Reading a nanobody interface one swap at a time

A tyrosine sat on a loop of the target, Nuclear receptor 2C2-associated protein, right beside a phenylalanine, and offered a binder both packing and hydrogen bonds. The starting nanobody met it with CDR2. All structures and outcomes described here were predicted by a model, and none was tested in the laboratory.

Target sequence: MSLIELHEPIIKVSSTYQRDVKNFGKQFMTDNDDETCWNSDQGSPQSILINFEENEVCPKTLICMFQGGFAGKECEIKGFINDTWETITEFYPEDSNNLQSFPLNMTEVCSKFKIIFKSSTDFYGRIIIYKLDLQE

Starting nanobody: QVQLVESGGGLVQAGGSLRLSCTASGRTSSILDMAWFRQAPGKEREFLATVEWRSGKPYYMDSVKGRFTISRDKGKNTVYLQMDSLKPEDTAVYYCTAIILGRRIYTYWGQGTQVTVSS

This is the structural model for those sequences.
Amino acid sequence: MSLIELHEPIIKVSSTYQRDVKNFGKQFMTDNDDETCWNSDQGSPQSILINFEENEVCPKTLICMFQGGFAGKECEIKGFINDTWETITEFYPEDSNNLQSFPLNMTEVCSKFKIIFKSSTDFYGRIIIYKLDLQE
Amino acid sequence: QVQLVESGGGLVQAGGSLRLSCTASGRTSSILDMAWFRQAPGKEREFLATVEWRSGKPYYMDSVKGRFTISRDKGKNTVYLQMDSLKPEDTAVYYCTAIILGRRIYTYWGQGTQVTVSS
């Protein structure tokens, strides 16, 4: 079950290519359209903040579809627990357009998550994502 | 969509220089990067250098760093590869590429230009 579809959390990104949110903004990661994507600007790290507000959740799986050549390389997801950002899982995506699933090592609930792409398969540090989900 | 035309290849003696050009035509306002590759006879295609189109920031593979310079002229929709201190092992077909942001990411390739470095 998709926690993003269920709760419609607030999503923020570290950057958007040319600040063109209409064409490359964060909304294109969750619109269920395989032909729209979030494009970050250059530089590492890039990040996504997911805020479930009053809903505390315990996701079991992170789902991500990158653009090959612009995928996260060294990545982590953190949860905001006891007033601090705690690492849930480090993950290392394949450099492909495939829909990928990453099991999460989460045992508590929280309402805020941060996905950090410490590096990218792109030489300029850019990240391109067609789909993003957190599933229970 | 986008067409890429390379020029500037040819025969040069070792230690010499060449400047390759690649001009993009068509829908060029959405270029993310342009880059150079080469393929020597019997070898795999090798990435050399790329330039981020908006900023002009270059990136080089170690094999050509210090000898090759990539640059671009946005007004002419042209990327350049200045090749200095050429060696016989630089003999290859040189290809221009462009990464275009449309509805999705698209990669376009030129037809290539031959560079031959004689000793």
């Amino acid at each position: 079950m998709s926690l993003i579809e269920l709760h419609e959390p607030i999503i923020k990104v570290s950057s958007t290519y040319q600040r063109d949110v209409k064409n490359f903004g964060k909304q294109f990661m969750t619109d269920n359209d395989d032909e729209t994507c979030w494009n970050s600007d250059q530089g590492s790290p890039q990040s996504i903040l997911i805020n479930f507000e009053e809903n505390e959740v315990c996701p079991k799986t992170l789902i991500c579809m990158f653009q090959g050549g612009f995928a996260g390389k060294e990545c982590e997801i953190k949860g905001f627990i006891n007033d601090t950002w705690e690492t849930i899982t480090e993950f290392y995506p394949e450099d492909s357009n495939n829909l990928q699933s990453f099991p999460l090592n989460m045992t508590e609930v929280c309402s805020k998550f941060k996905i950090i792409f410490k590096s990218s398969t792109d030489f300029y540090g850019r990240i391109i994502i067609y789909k993003l989900d957190l599933q229970e | 969509q986008v067409q890429l035309v390379e020029s500037g290849g040819g025969l040069v003696q070792a230690g010499g220089s060449l400047r390759l050009s690649c001009t993009a035509s068509g829908r060029t306002s959405s270029i993310l990067d342009m880059a150079w590759f080469r393929q020597a006879p019997g070898k795999e295609r090798e990435f050399l250098a790329t330039v981020e189109w908006r900023s002009g920031k270059p990136y080089y593979m170690d094999s050509v760093k210090g000898r090759f310079t990539i640059s671009r002229d946005k007004g002419k929709n042209t990327v350049y590869l200045q090749m200095d201190s050429l060696k016989p092992e630089d003999t290859a077909v040189y290809y221009c590429t462009a990464i275009i942001l449309g509805r999705r990411i698209y990669t376009y390739w030129g037809q290539g230009t031959q560079v031959t470095v004689s000793s």

Numbering ran sequentially along each chain, with no antibody scheme. Binder T50, E52 and K57 gathered around that tyrosine, target Y124, while CDR1 reached target Y17 and R126, and CDR3 met both hydrophobic and acidic residues. Each candidate was made from the template, meaning the best design so far.

The first candidate carried L101->W in CDR3, where the leucine had rested against target Y17, F24 and N39. Owing to this swap, the predicted complex weakened. The model could not place the variant reliably, but the bulky indole may have been too large for the space.

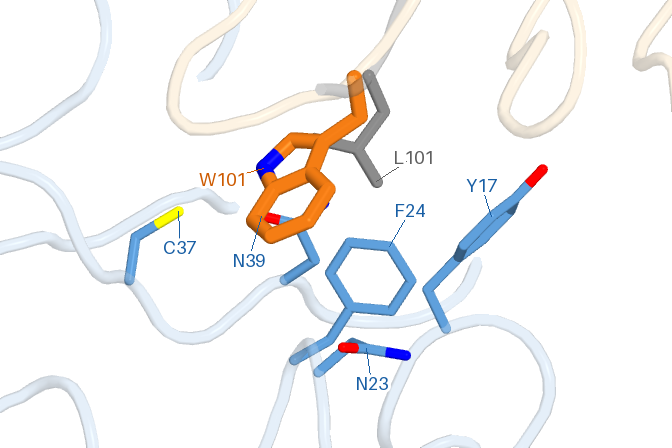
L101->W near target Y17, F24 and N39, with the old side chain gray, the new one orange and target residues blue. Dashes in these pictures mark polar contacts in a single prediction; the text follows the consensus of the predictions, so the two can differ.

Y59->L/I105->F changed a CDR2 tyrosine that lay against target F123 and a CDR3 isoleucine that touched target Q67 and I128. Once the binder acquired both, the complex was predicted to be far less stable. No dependable binding geometry emerged. Losing one ring or crowding in another could each have been responsible.

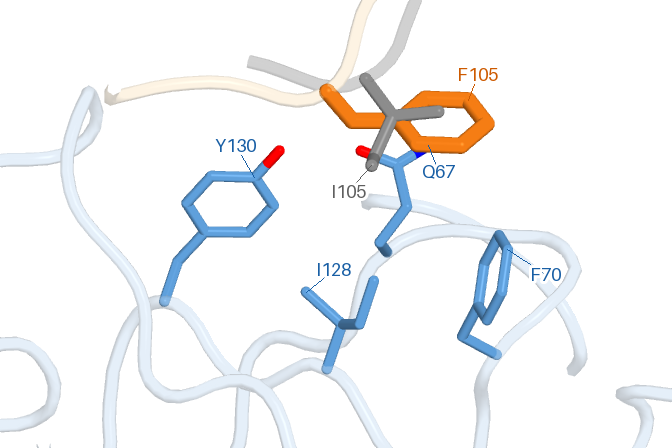
I105->F beside target Q67, F70, I128 and Y130.

In S30->N/E52->H, the CDR1 serine had no lasting contact, while the CDR2 glutamate met target Y124 through packing and a backbone hydrogen bond. Against the template, this candidate was predicted to bind more strongly, and both swaps were kept. Binder N30 now touched target Y17, H52 retained the contacts with target Y124 and added Q42, and binder R103 gained a salt bridge to target D33. Broader packing probably helped, though neither swap could be credited alone.

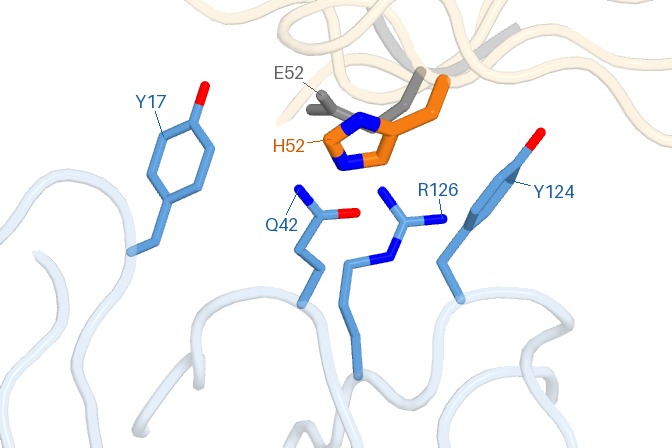
E52->H among target Y17, Q42, Y124 and R126.

L101->R returned to the leucine beside target Y17, F24 and N39. In the model, this variant engaged the target far less strongly than the template did. Its placement was uncertain, but a long, charged side chain plausibly suited this largely aromatic patch poorly.

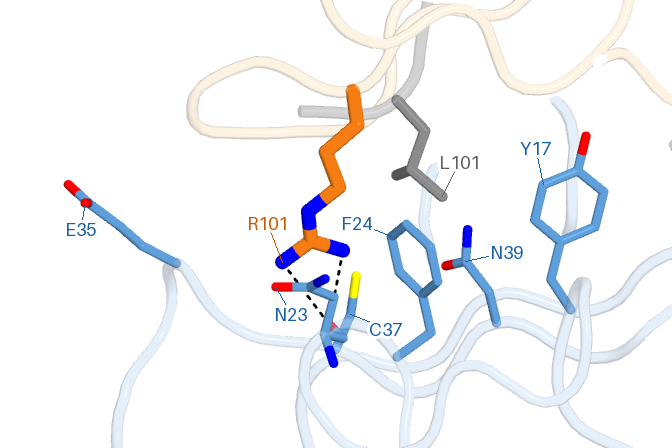
L101->R with target Y17, F24, E35 and N39.

P58->V/Y59->K altered a CDR2 proline that grazed target Y124 and the tyrosine against target F123. With these swaps, the computed complex weakened greatly and had no trustworthy arrangement. The loop may have missed the rigidity of proline, the ring of tyrosine, or both.

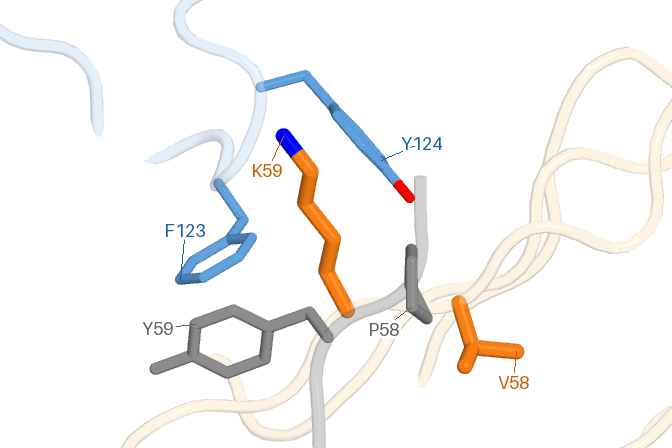
P58->V/Y59->K next to target F123 and Y124.

L101->H/I105->M replaced the CDR3 leucine on target Y17, F24 and N39 and the isoleucine on target Q67 and I128. A binder acquiring this pair was expected to form a much less stable complex. New contacts could not be assigned. Histidine's polarity and methionine's length were both possible causes.

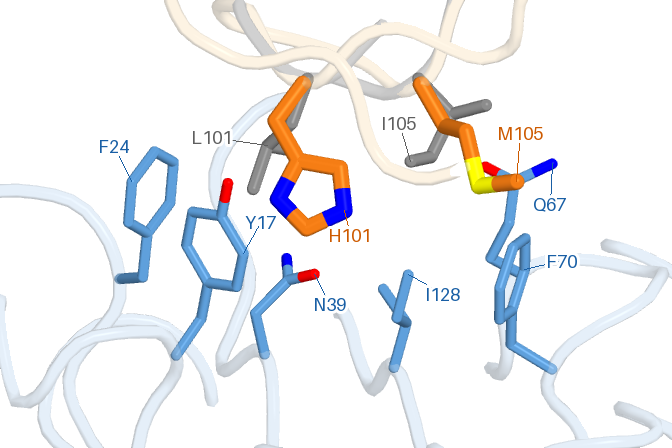
L101->H/I105->M laid onto the template's pose, near target Y17, F24, Q67 and I128.

D33->K/R104->Y involved charged positions. Binder D33 in CDR1 formed a salt bridge with target R126, though it also lay near the like-charged target D122, and binder R104 in CDR3 paired with target E35. Compared with the template, predicted binding was far weaker, and no clear pose was found. Giving up those salt bridges probably outweighed any relief of repulsion.

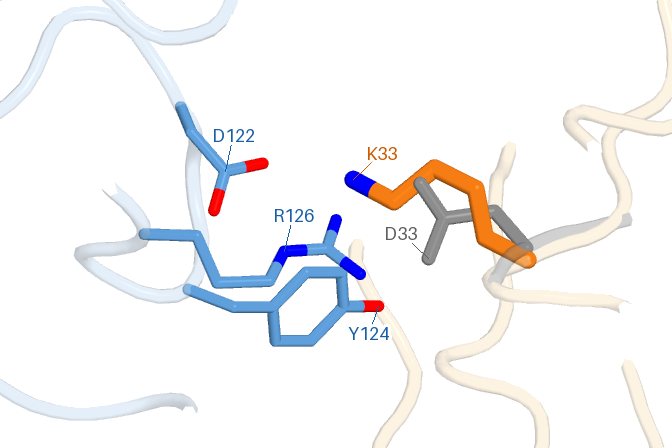
Binder D33->K laid onto the template's pose, beside target D122, Y124 and R126.

I105->N put an amide where isoleucine had met target Q67 and I128. The modelled variant held the target less strongly than the template did. Asparagine only brushed target N39, Q67, I128 and Y130. Elsewhere, binder T50 lost its packing with target F123, and binder R103 its salt bridge to target D33. The position seemed to need a nonpolar surface, since an amide is costly to take out of water without hydrogen bonds in return.

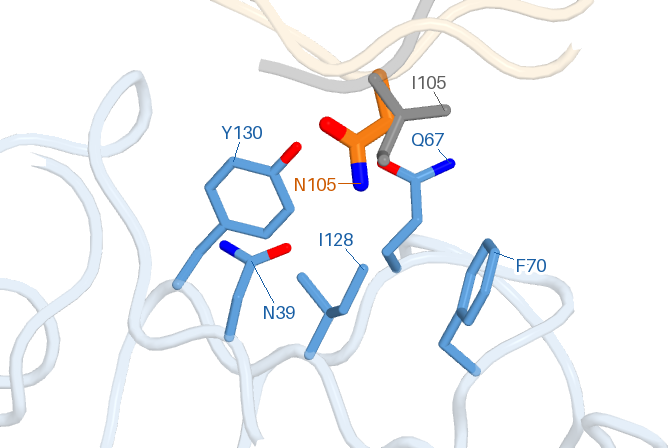
I105->N among target N39, Q67, I128 and Y130.

L32->Q/P58->A changed the CDR1 leucine lying on target Y17 and the proline at the edge of target Y124. Owing to the pair, the predicted complex weakened sharply, leaving its geometry in doubt. A lost hydrophobic contact or a looser CDR2 might have explained it.

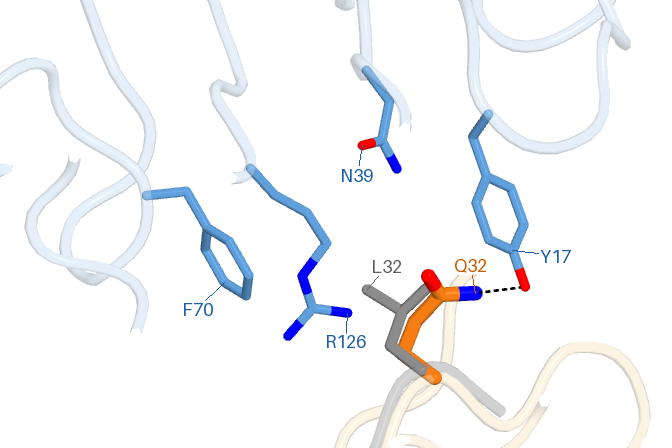
L32->Q near target Y17, N39, F70 and R126.

R103->Q/R104->F replaced neighboring CDR3 arginines, both paired with target E35 and the first also with target D33. With these substitutions in place, the complex was computed to be far less stable. The binder found no convincing position, plausibly because neutral side chains could not complement the target's acidic loop.

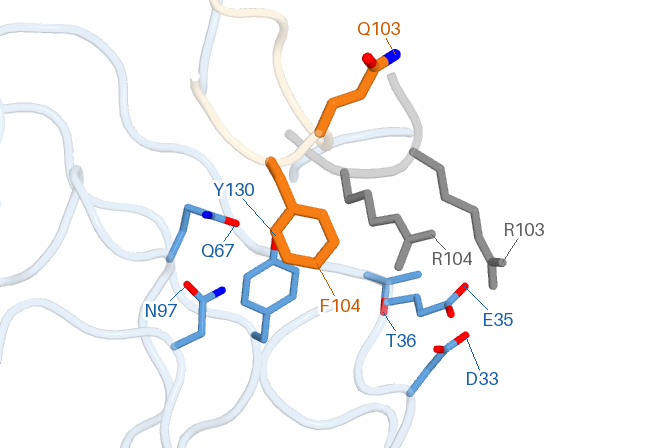
R103->Q/R104->F laid onto the template's pose, near target D33, E35 and Y130.

N30->D/H52->D revisited the asparagine on target Y17 and the histidine on target Q42 and Y124. Set against the template, this candidate was much weaker in predicted binding. It gave no reliable contacts to inspect. Short, charged aspartates may have packed poorly against the target's tyrosines.

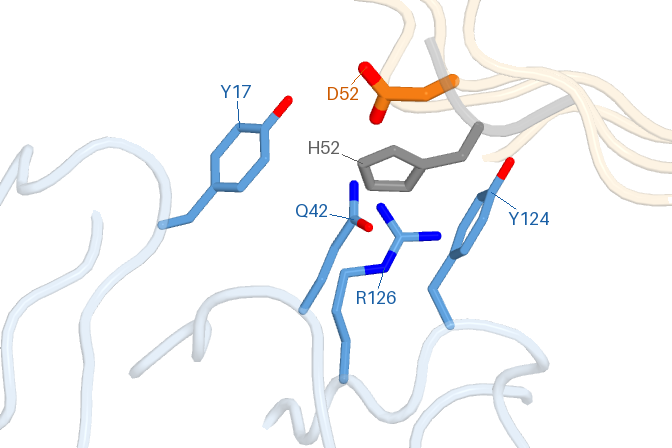
H52->D with target Y17, Q42, Y124 and R126.

G102->A added a methyl group to a CDR3 glycine that lightly touched target F24. This variant was predicted to engage the target more strongly than the template did, and it became the new template. Alanine still only skimmed target F24, although binder R104 gained packing against target E35. The local contacts did not explain the gain; perhaps alanine steadied the loop by restricting its backbone.

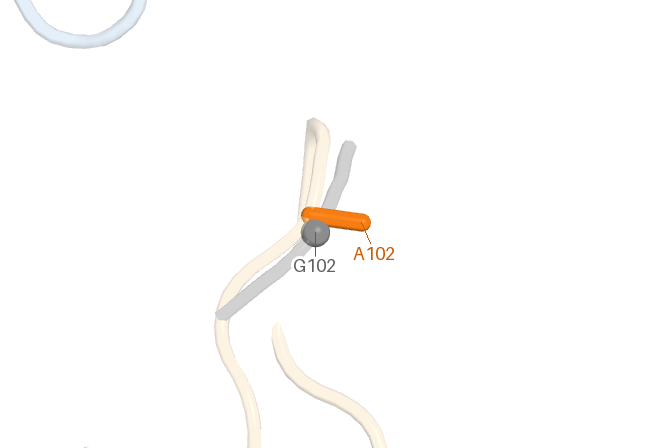
G102->A, with no target residue close enough to be drawn.

K57->S/Y59->H changed the CDR2 lysine that packed and hydrogen-bonded with target Y124, along with the tyrosine on target F123. After these swaps, the predicted complex stayed about as stable as before, and the template was unchanged. Serine lost the packing but kept the backbone hydrogen bond, and histidine lay against target F123. This suggested that the lysine side chain was dispensable and that another flat ring could stand in for tyrosine.

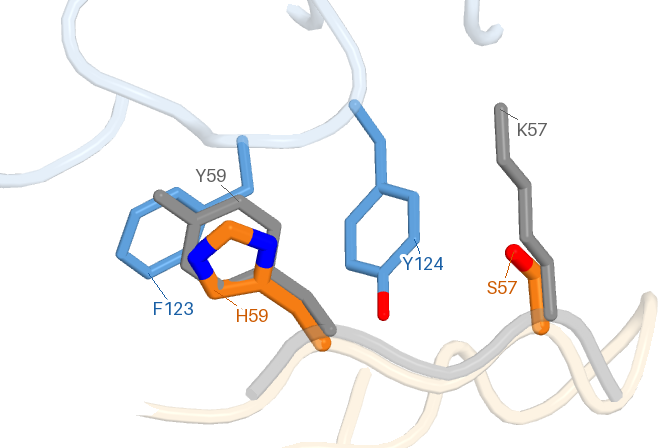
K57->S/Y59->H beside target F123 and Y124.

Y59->I set a branched aliphatic side chain where the tyrosine had met target F123. Once the binder acquired it, the modelled complex was less stable. Isoleucine touched target F123 and Y124, and binder I105 reached target F70, but packing was lost between binder T50 and target F123 and between binder R54 and target Y17. Hydrophobicity alone apparently could not replace a ring here.

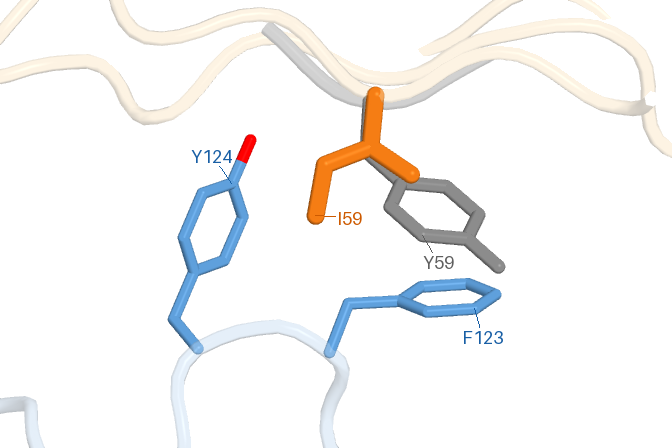
Y59->I beside target F123 and Y124.

I105->V shortened by one carbon the side chain against target Q67 and I128. Relative to the template, predicted binding was far stronger, and the swap was kept. Valine preserved that packing and added a backbone hydrogen bond to target Y130, while binder L32 gained one to target R126. A smaller but still nonpolar residue probably let the binder settle closer.

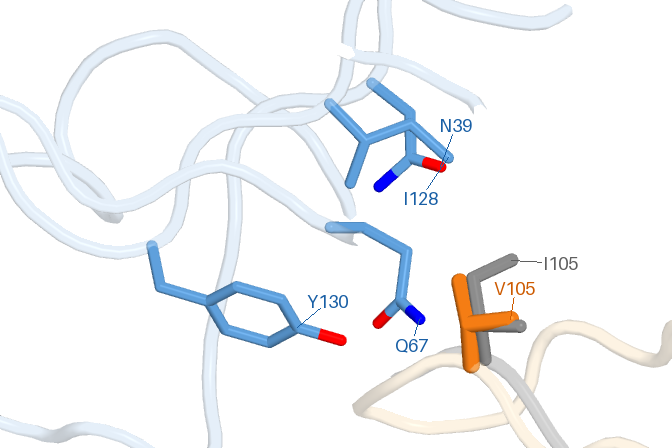
I105->V among target N39, Q67, I128 and Y130.

The best design overall carried S30->N/E52->H/G102->A/I105->V. It was predicted to bind far better than the starting nanobody, and its interface was modelled with confidence.

Final nanobody: QVQLVESGGGLVQAGGSLRLSCTASGRTSNILDMAWFRQAPGKEREFLATVHWRSGKPYYMDSVKGRFTISRDKGKNTVYLQMDSLKPEDTAVYYCTAIILARRVYTYWGQGTQVTVSS

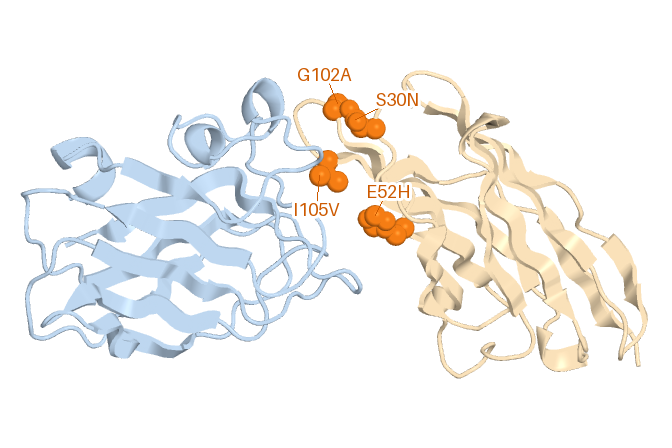
The whole final complex, with the target pale blue, the binder pale orange and side chains that differ from the start as orange spheres.

The predictions favored a binder that met this target with modestly sized nonpolar side chains: valine at 105 against target Q67 and I128, and leucine at 101 against target Y17 and F24, with alanine next door at 102. In CDR2 they favored a flat ring at 59 against target F123. Support for the remaining choices came only from paired swaps: histidine at 52 on target Y124, asparagine at 30 and leucine at 32 by target Y17, proline at 58, aspartate at 33 opposite target R126, and arginines at 103 and 104 facing target D33 and E35.

The clearest things to avoid, by the same predictions, were bulk or charge at binder position 101, a polar amide at 105 and an aliphatic replacement at 59. Combinations that removed salt bridges, lengthened residue 105 or put aspartates at 30 and 52 also fared poorly.